Q: How can a small protein grip a surface of strands and loops where tyrosines and valines lie among charged side chains? It has to cover the greasy patches without stranding polar groups. The target is an RHS repeat domain-containing protein from Enterobacteriaceae, possibly a single domain of it.

Target: YAEAGRLKAQTDAAGRRTEYRLHMASGAVTAVTGPDGRTVRYGYNSQRQVTSVTYPDGLRSSREYDERGRLTAETSRSGETTRYSYDDPASEL

Starting minibinder: SEIVRILAQLAGFFRVEKIEPPDKNGNYTLILVPIEAPDFKVPVIVTKEELEELKKNYPQMFQN

Co-folded model of the target and the binder:
Amino acid sequence: YAEAGRLKAQTDAAGRRTEYRLHMASGAVTAVTGPDGRTVRYGYNSQRQVTSVTYPDGLRSSREYDERGRLTAETSRSGETTRYSYDDPASEL
Amino acid sequence: SEIVRILAQLAGFFRVEKIEPPDKNGNYTLILVPIEAPDFKVPVIVTKEELEELKKNYPQMFQN
Repeated sequence: YAEAGRLKAQTDAAGRRTEYRLHMASGAVTAVTGPDGRTVRYGYNSQRQVTSVTYPDGLRSSREYDERGRLTAETSRSGETTRYSYDDPASEL
Repeated sequence: SEIVRILAQLAGFFRVEKIEPPDKNGNYTLILVPIEAPDFKVPVIVTKEELEELKKNYPQMFQN
């Protein structure tokens, strides 16, 4: 089968279907599709942390992390960025 | 459970807008919305045990 991942779906008693696409190796959710066919998609870094969310209108929010895995920036899908700092160094090389 | 693992990954990006009454099997439907796009509604079916686990471990999903 393809590297597109696994599809998991649920349908409730009202007939509303939700689909999840799951990364084959990690099981991480890469897409959520609602009953109207619109989809939210997730991108990940190599540490399996979410770095982007793509909304049905094509706009994206994003997140950045330090080497200890702490959130250092969030950019909303409207383009507004919030930054976080920590006293102890995250990456000392 | 797989659905709890999926929802745990969504906990910082979605909130639970509504918990619909349980069906005849005792399962709940959670109406999740992205925090940044609340008009995109996603129904998610969970057992009672899964709902209790989510409320315990990811209470932020259940705050308005």

A: Each edit to the binder can shift that balance. All structures and outcomes here are computed from predicted complexes, not measured.

Q: What do p.Phe14Leu and p.Val44Ser do together?

A: The mutant is more likely to bind, by the model, and becomes the current lead. In the binder's third strand, Val44 only grazes the target, whereas serine's hydroxyl hydrogen-bonds to target Tyr20. Binder Leu7 also settles against that ring. Position 14, in the first strand, skims target Tyr42 either way. Neither edit can take sole credit.

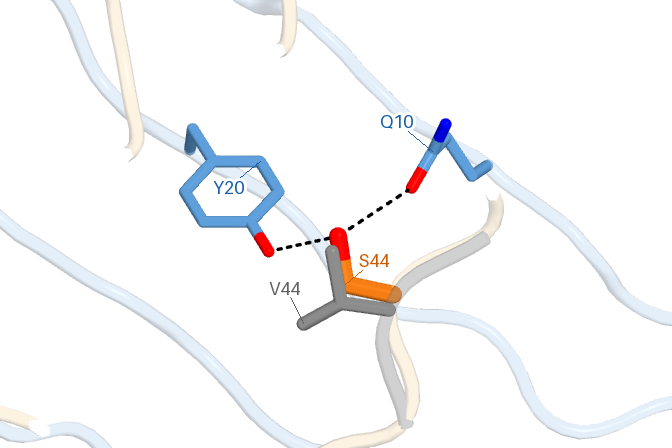
The edit p.Val44Ser beside target Gln10 and Tyr20, with the old side chain gray, the new one orange and target residues blue. Dashes in these pictures mark polar contacts in a single prediction; only those that persist from model to model count as bonds in the text.

Q: How about p.Ile3Tyr with p.Glu36Trp?

A: The model makes binding far less likely, so both are dropped. In the first helix, Tyr3 adds contacts with target Lys8 and Ala9. In a binder loop, Glu36 hydrogen-bonds to target Tyr55 and Arg77; tryptophan loses those bonds and lies toward Val53 and Arg63. Lost polar anchoring, added bulk or both could be responsible.

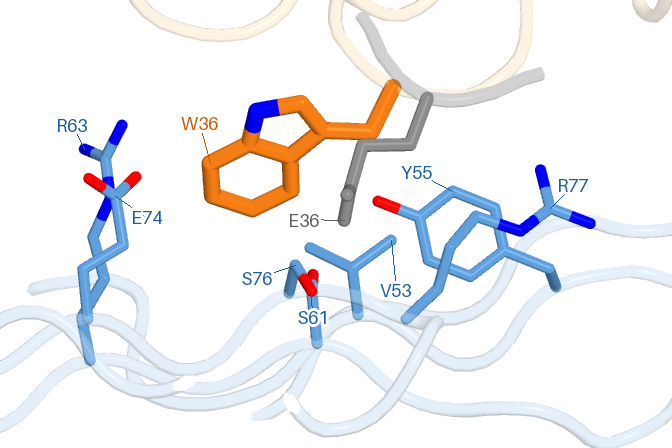
The edit p.Glu36Trp among target Val53, Tyr55, Arg63 and Arg77.

Q: And p.Ala37Phe?

A: Binding becomes more likely, by the model, and this mutant is now the current lead. The loop alanine touches only target Tyr55, while phenylalanine also reaches Pro56, Asp57 and Arg77. Its ring probably covers surface that a methyl group leaves exposed.

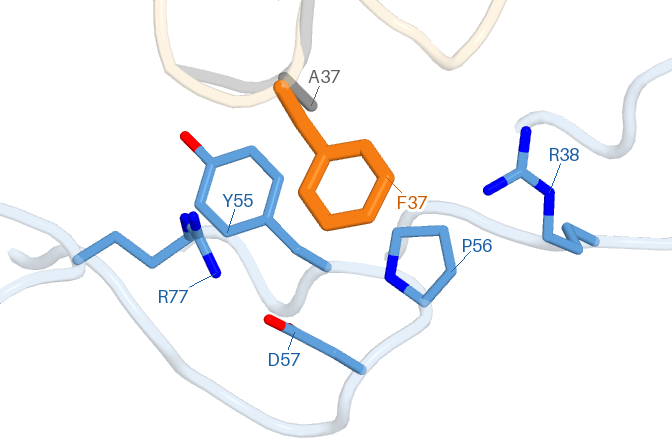
The edit p.Ala37Phe with target Tyr55, Pro56, Asp57 and Arg77.

Q: What does p.Met61Leu do?

A: Predicted binding is about as likely as before, and the current lead stays. Neither side chain at this loop position keeps a steady hold on the target.

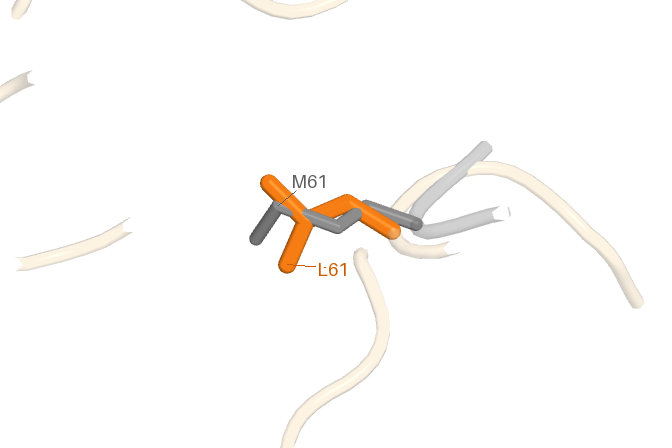
The edit p.Met61Leu, with no target residue near enough to draw.

Q: What about p.Phe13His?

A: The model sees little difference, so Phe13 stays. This loop residue rests on target Tyr42, Val50, Val53 and Arg63. The smaller, more polar histidine loses Tyr42, while the backbone of binder Gly12 gains a hydrogen bond to Arg63, perhaps compensating.

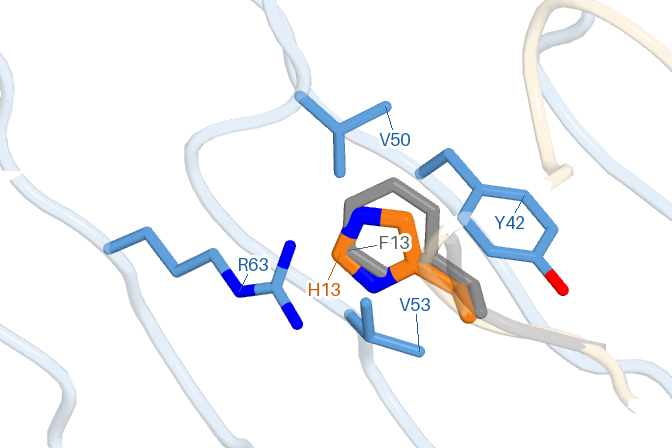
The edit p.Phe13His against target Tyr42, Val50, Val53 and Arg63.

Q: How does p.Ile3Trp fare?

A: It is less likely to bind, by the model, and is discarded. Isoleucine lies against target Gln10 and Tyr20. Tryptophan adds Lys8 and Ala9, but binder Ile6 loses target Val29. A large ring may unseat the helix, which would also fit the earlier Tyr3 mutant.

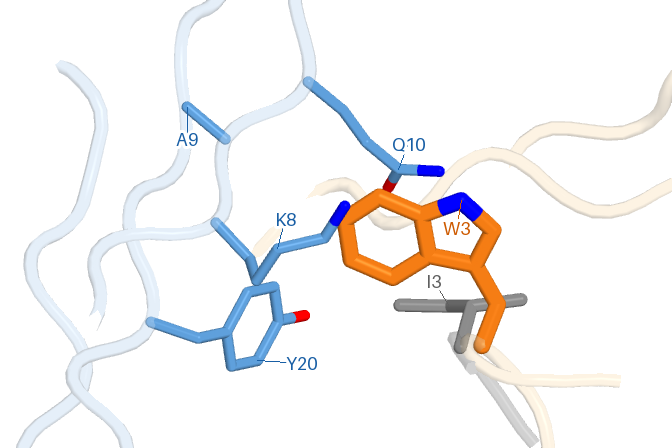
The edit p.Ile3Trp near target Lys8, Ala9, Gln10 and Tyr20.

Q: And p.Ile45Thr?

A: The modelled chance of binding hardly moves, and Ile45 remains. Threonine gives up packing against target Gln10, Thr11 and Asp12 but preserves the backbone hydrogen bond to Gln10, which may matter more at this strand position.

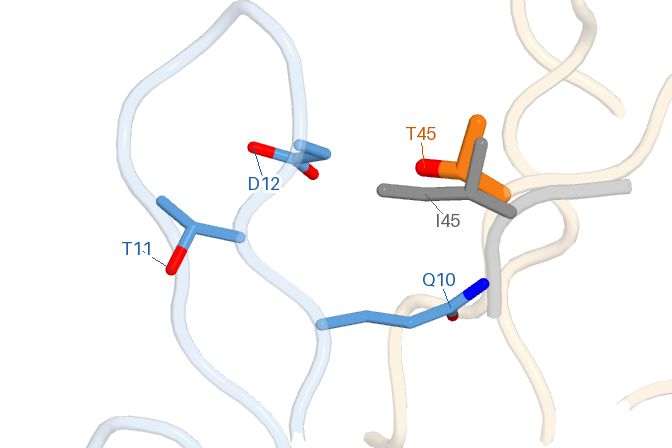
The edit p.Ile45Thr alongside target Gln10, Thr11 and Asp12.

Q: What comes of p.Thr29Asp plus p.Phe40Leu?

A: By the model, binding is about equally likely, so neither is kept. In the second strand, Thr29 barely reaches the target; aspartate forms a salt bridge with target Arg16 but sits near the like-charged Asp12. Binder loop residue Phe40 spans target Gly34, Arg38, Thr39, Val40 and Pro56, while leucine retains only Arg38. Gains and losses may cancel, or each may be small.

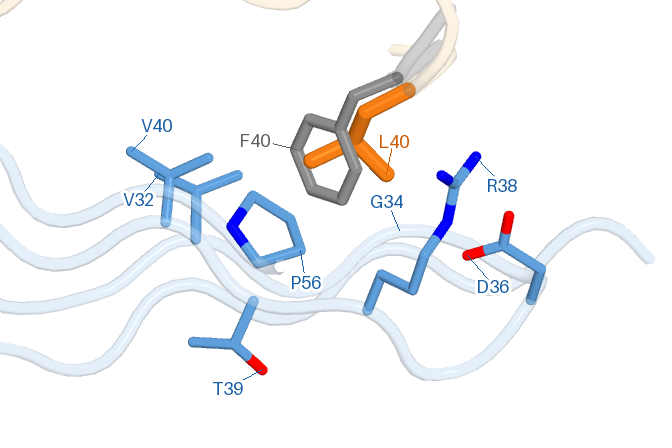
The edit p.Phe40Leu near target Gly34, Arg38, Val40 and Pro56.

Q: Suppose p.Pro43Tyr is paired with p.Ser44Ala?

A: The prediction is essentially level, leaving the current lead in place. Like proline, Tyr43 touches target Arg16 and Pro35 and bonds through its backbone to Thr18. Ala44 cannot hydrogen-bond to target Tyr20, and binder Leu7 leaves that ring, so both contacts appear dispensable here.

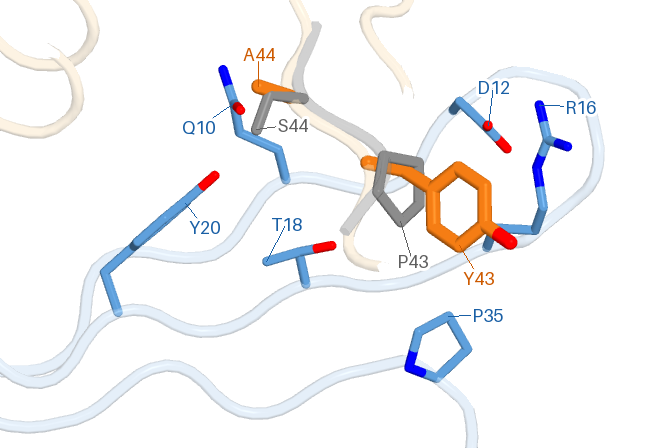
The edits p.Pro43Tyr and p.Ser44Ala with target Arg16, Thr18, Tyr20 and Pro35.

Q: What about p.Ile45Val?

A: This mutant is about as likely to bind, by the model, and is not adopted. The shorter valine loses target Thr11 but still touches Gln10 and Asp12, with the backbone bond intact.

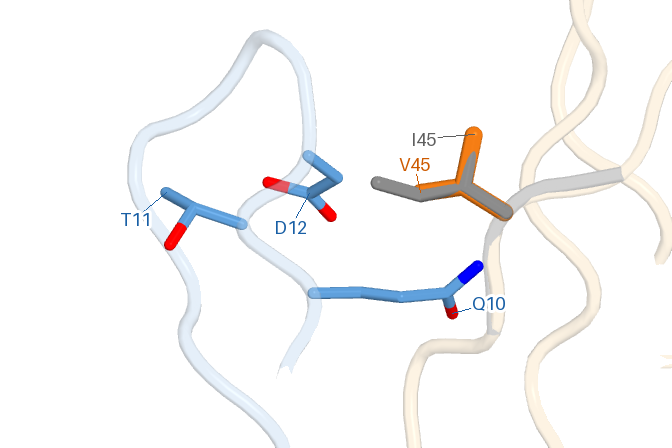
The edit p.Ile45Val beside target Gln10, Thr11 and Asp12.

Q: And p.Glu36Leu together with p.Phe37Asn?

A: That pair is far less likely to bind, by the model, and is rejected. Glu36 lies against target Tyr55, Ser76 and Arg77 and hydrogen-bonds to the Arg77 backbone; leucine loses the bond and only brushes the patch. Asn37 keeps target Tyr55 and Arg77 but loses Pro56 and Asp57. The loop's grip seems important, though the two effects cannot be separated.

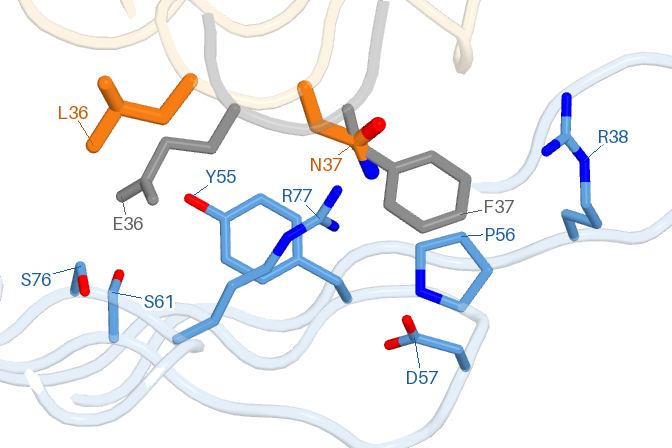
The edits p.Glu36Leu and p.Phe37Asn among target Tyr55, Pro56, Asp57, Ser76 and Arg77.

Q: How do p.Phe40Asn and p.Pro43Ser compare with the current lead?

A: They roughly match its predicted likelihood of binding and are left out. Asn40 keeps only target Arg38 from the ring's broad footprint. Ser43 trades proline's packing against target Arg16 and Pro35 for a hydrogen bond to Asp12. Its backbone still bonds to Thr18, which may explain the tolerance there.

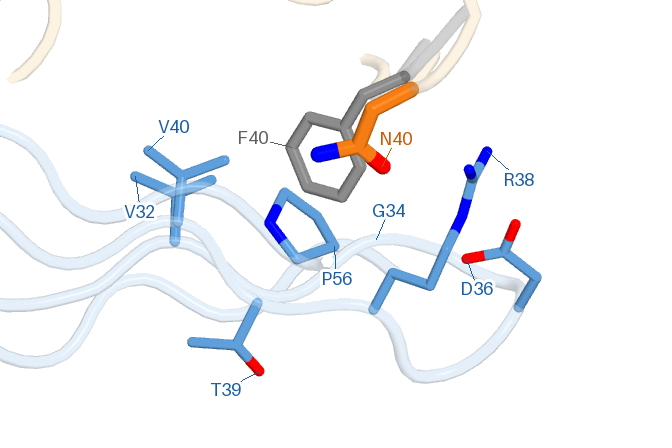
The edit p.Phe40Asn near target Gly34, Arg38, Val40 and Pro56.

Q: What happens with p.Ser44Val and p.Ile45Val?

A: Binding looks no more or less likely to the model, so the current lead stands. Val45 keeps its backbone bond to target Gln10 but packs only against Asp12. Restoring Val44 removes the hydrogen bond to target Tyr20, again without clear cost. The contacts therefore leave the first mutant's gain unexplained.

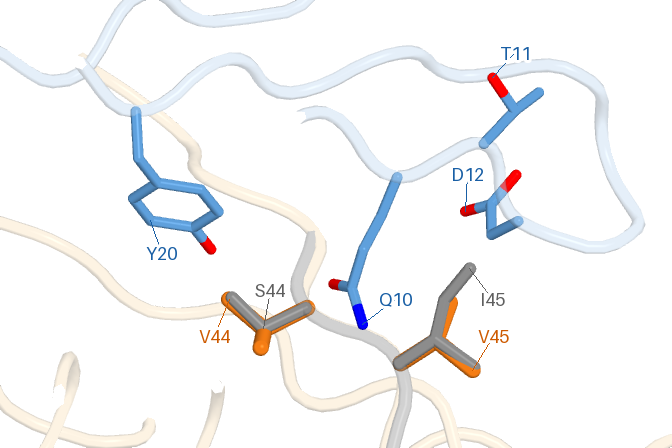
The edits p.Ser44Val and p.Ile45Val with target Gln10, Thr11, Asp12 and Tyr20.

Q: What if p.Phe13His comes with p.Asp39Glu?

A: The modelled outlook is much the same, and neither is carried forward. His13 again loses target Tyr42 while keeping Val50, Val53 and Arg63. Binder loop position 39 bonds to target Arg38 through its backbone, which either acid can supply.

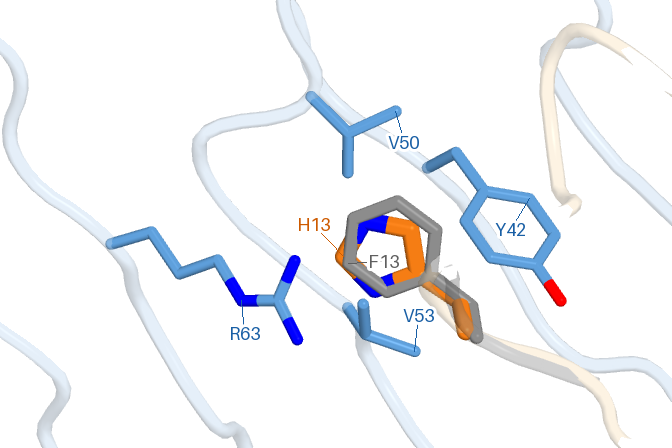
The edit p.Phe13His beside target Tyr42, Val50, Val53 and Arg63.

Q: And p.Phe40Trp?

A: It leaves binding about as likely, by the model, so Phe40 stays. Tryptophan exchanges target Gly34 and Thr39 for Val32 and hydrogen-bonds to the Arg38 backbone. With smaller residues also tolerated in paired edits, this position seems permissive.

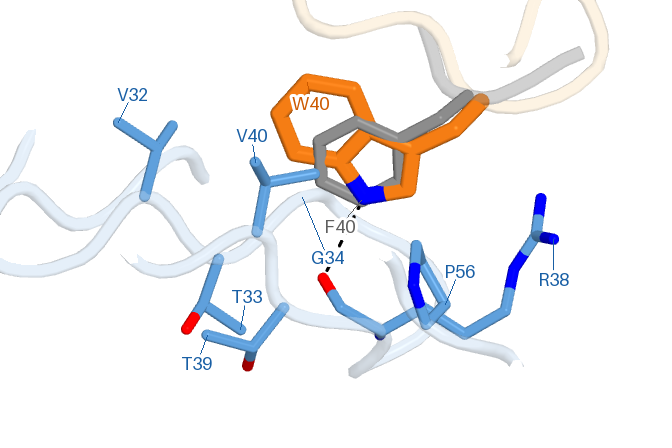
The edit p.Phe40Trp among target Val32, Arg38, Val40 and Pro56.

Q: What does p.Glu2Ser change?

A: Very little in the predicted chance of binding, and Glu2 is retained. This helix glutamate leans on target Lys8, which serine scarcely reaches, suggesting a minor contact.

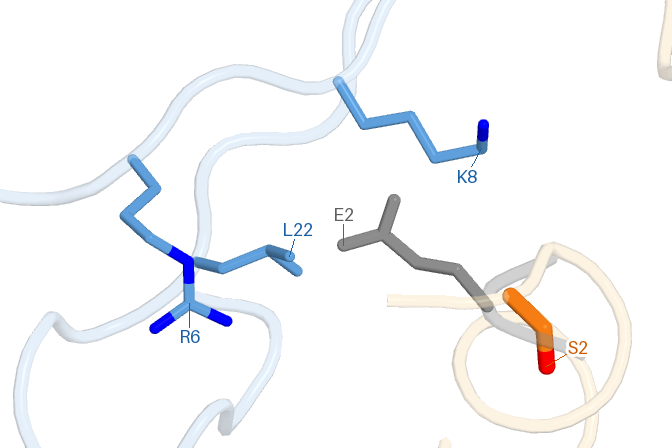
The edit p.Glu2Ser near target Arg6, Lys8 and Leu22.

Q: Which design comes out best overall?

A: The one carrying p.Phe14Leu, p.Ala37Phe and p.Val44Ser. By the model, it is far more likely to bind than the start, and its interface is predicted with confidence.

Final sequence: SEIVRILAQLAGFLRVEKIEPPDKNGNYTLILVPIEFPDFKVPSIVTKEELEELKKNYPQMFQN

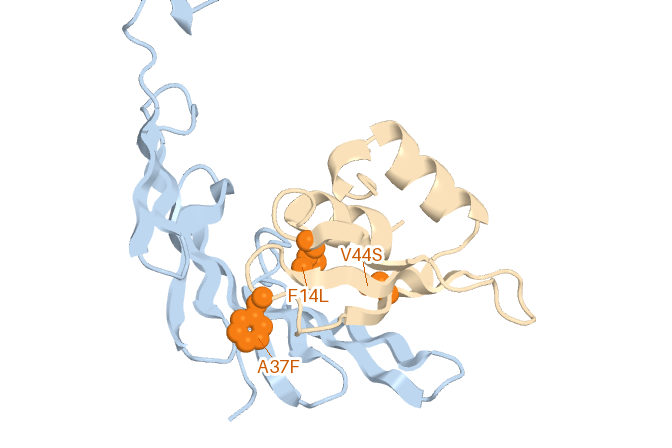
The whole final complex, target pale blue and binder pale orange, with side chains that differ from the start as orange spheres.

Q: So what does this target want from a binder?

A: The predictions favor a loop fitted to the target patch around Tyr55 and Arg77. Binder Phe37 supplies aromatic coverage, the only gain traced to a single edit, while Glu36 supplies a hydrogen bond. Along the binder's helix, aliphatic Ile3, Ile6 and Leu10 cover the stretch around target Tyr20, Val29 and Tyr42, and nearby position 13 accepts either phenylalanine or histidine.

Binder positions 43 and 45 hold target Thr18 and Gln10 through backbone hydrogen bonds and tolerate varied side chains, as do positions 40 and 44. The predictions argue against large aromatics at binder position 3 and against stripping contacts from 36 and 37, although Glu36 is never changed alone. Extra contacts by themselves do not reliably improve predicted binding.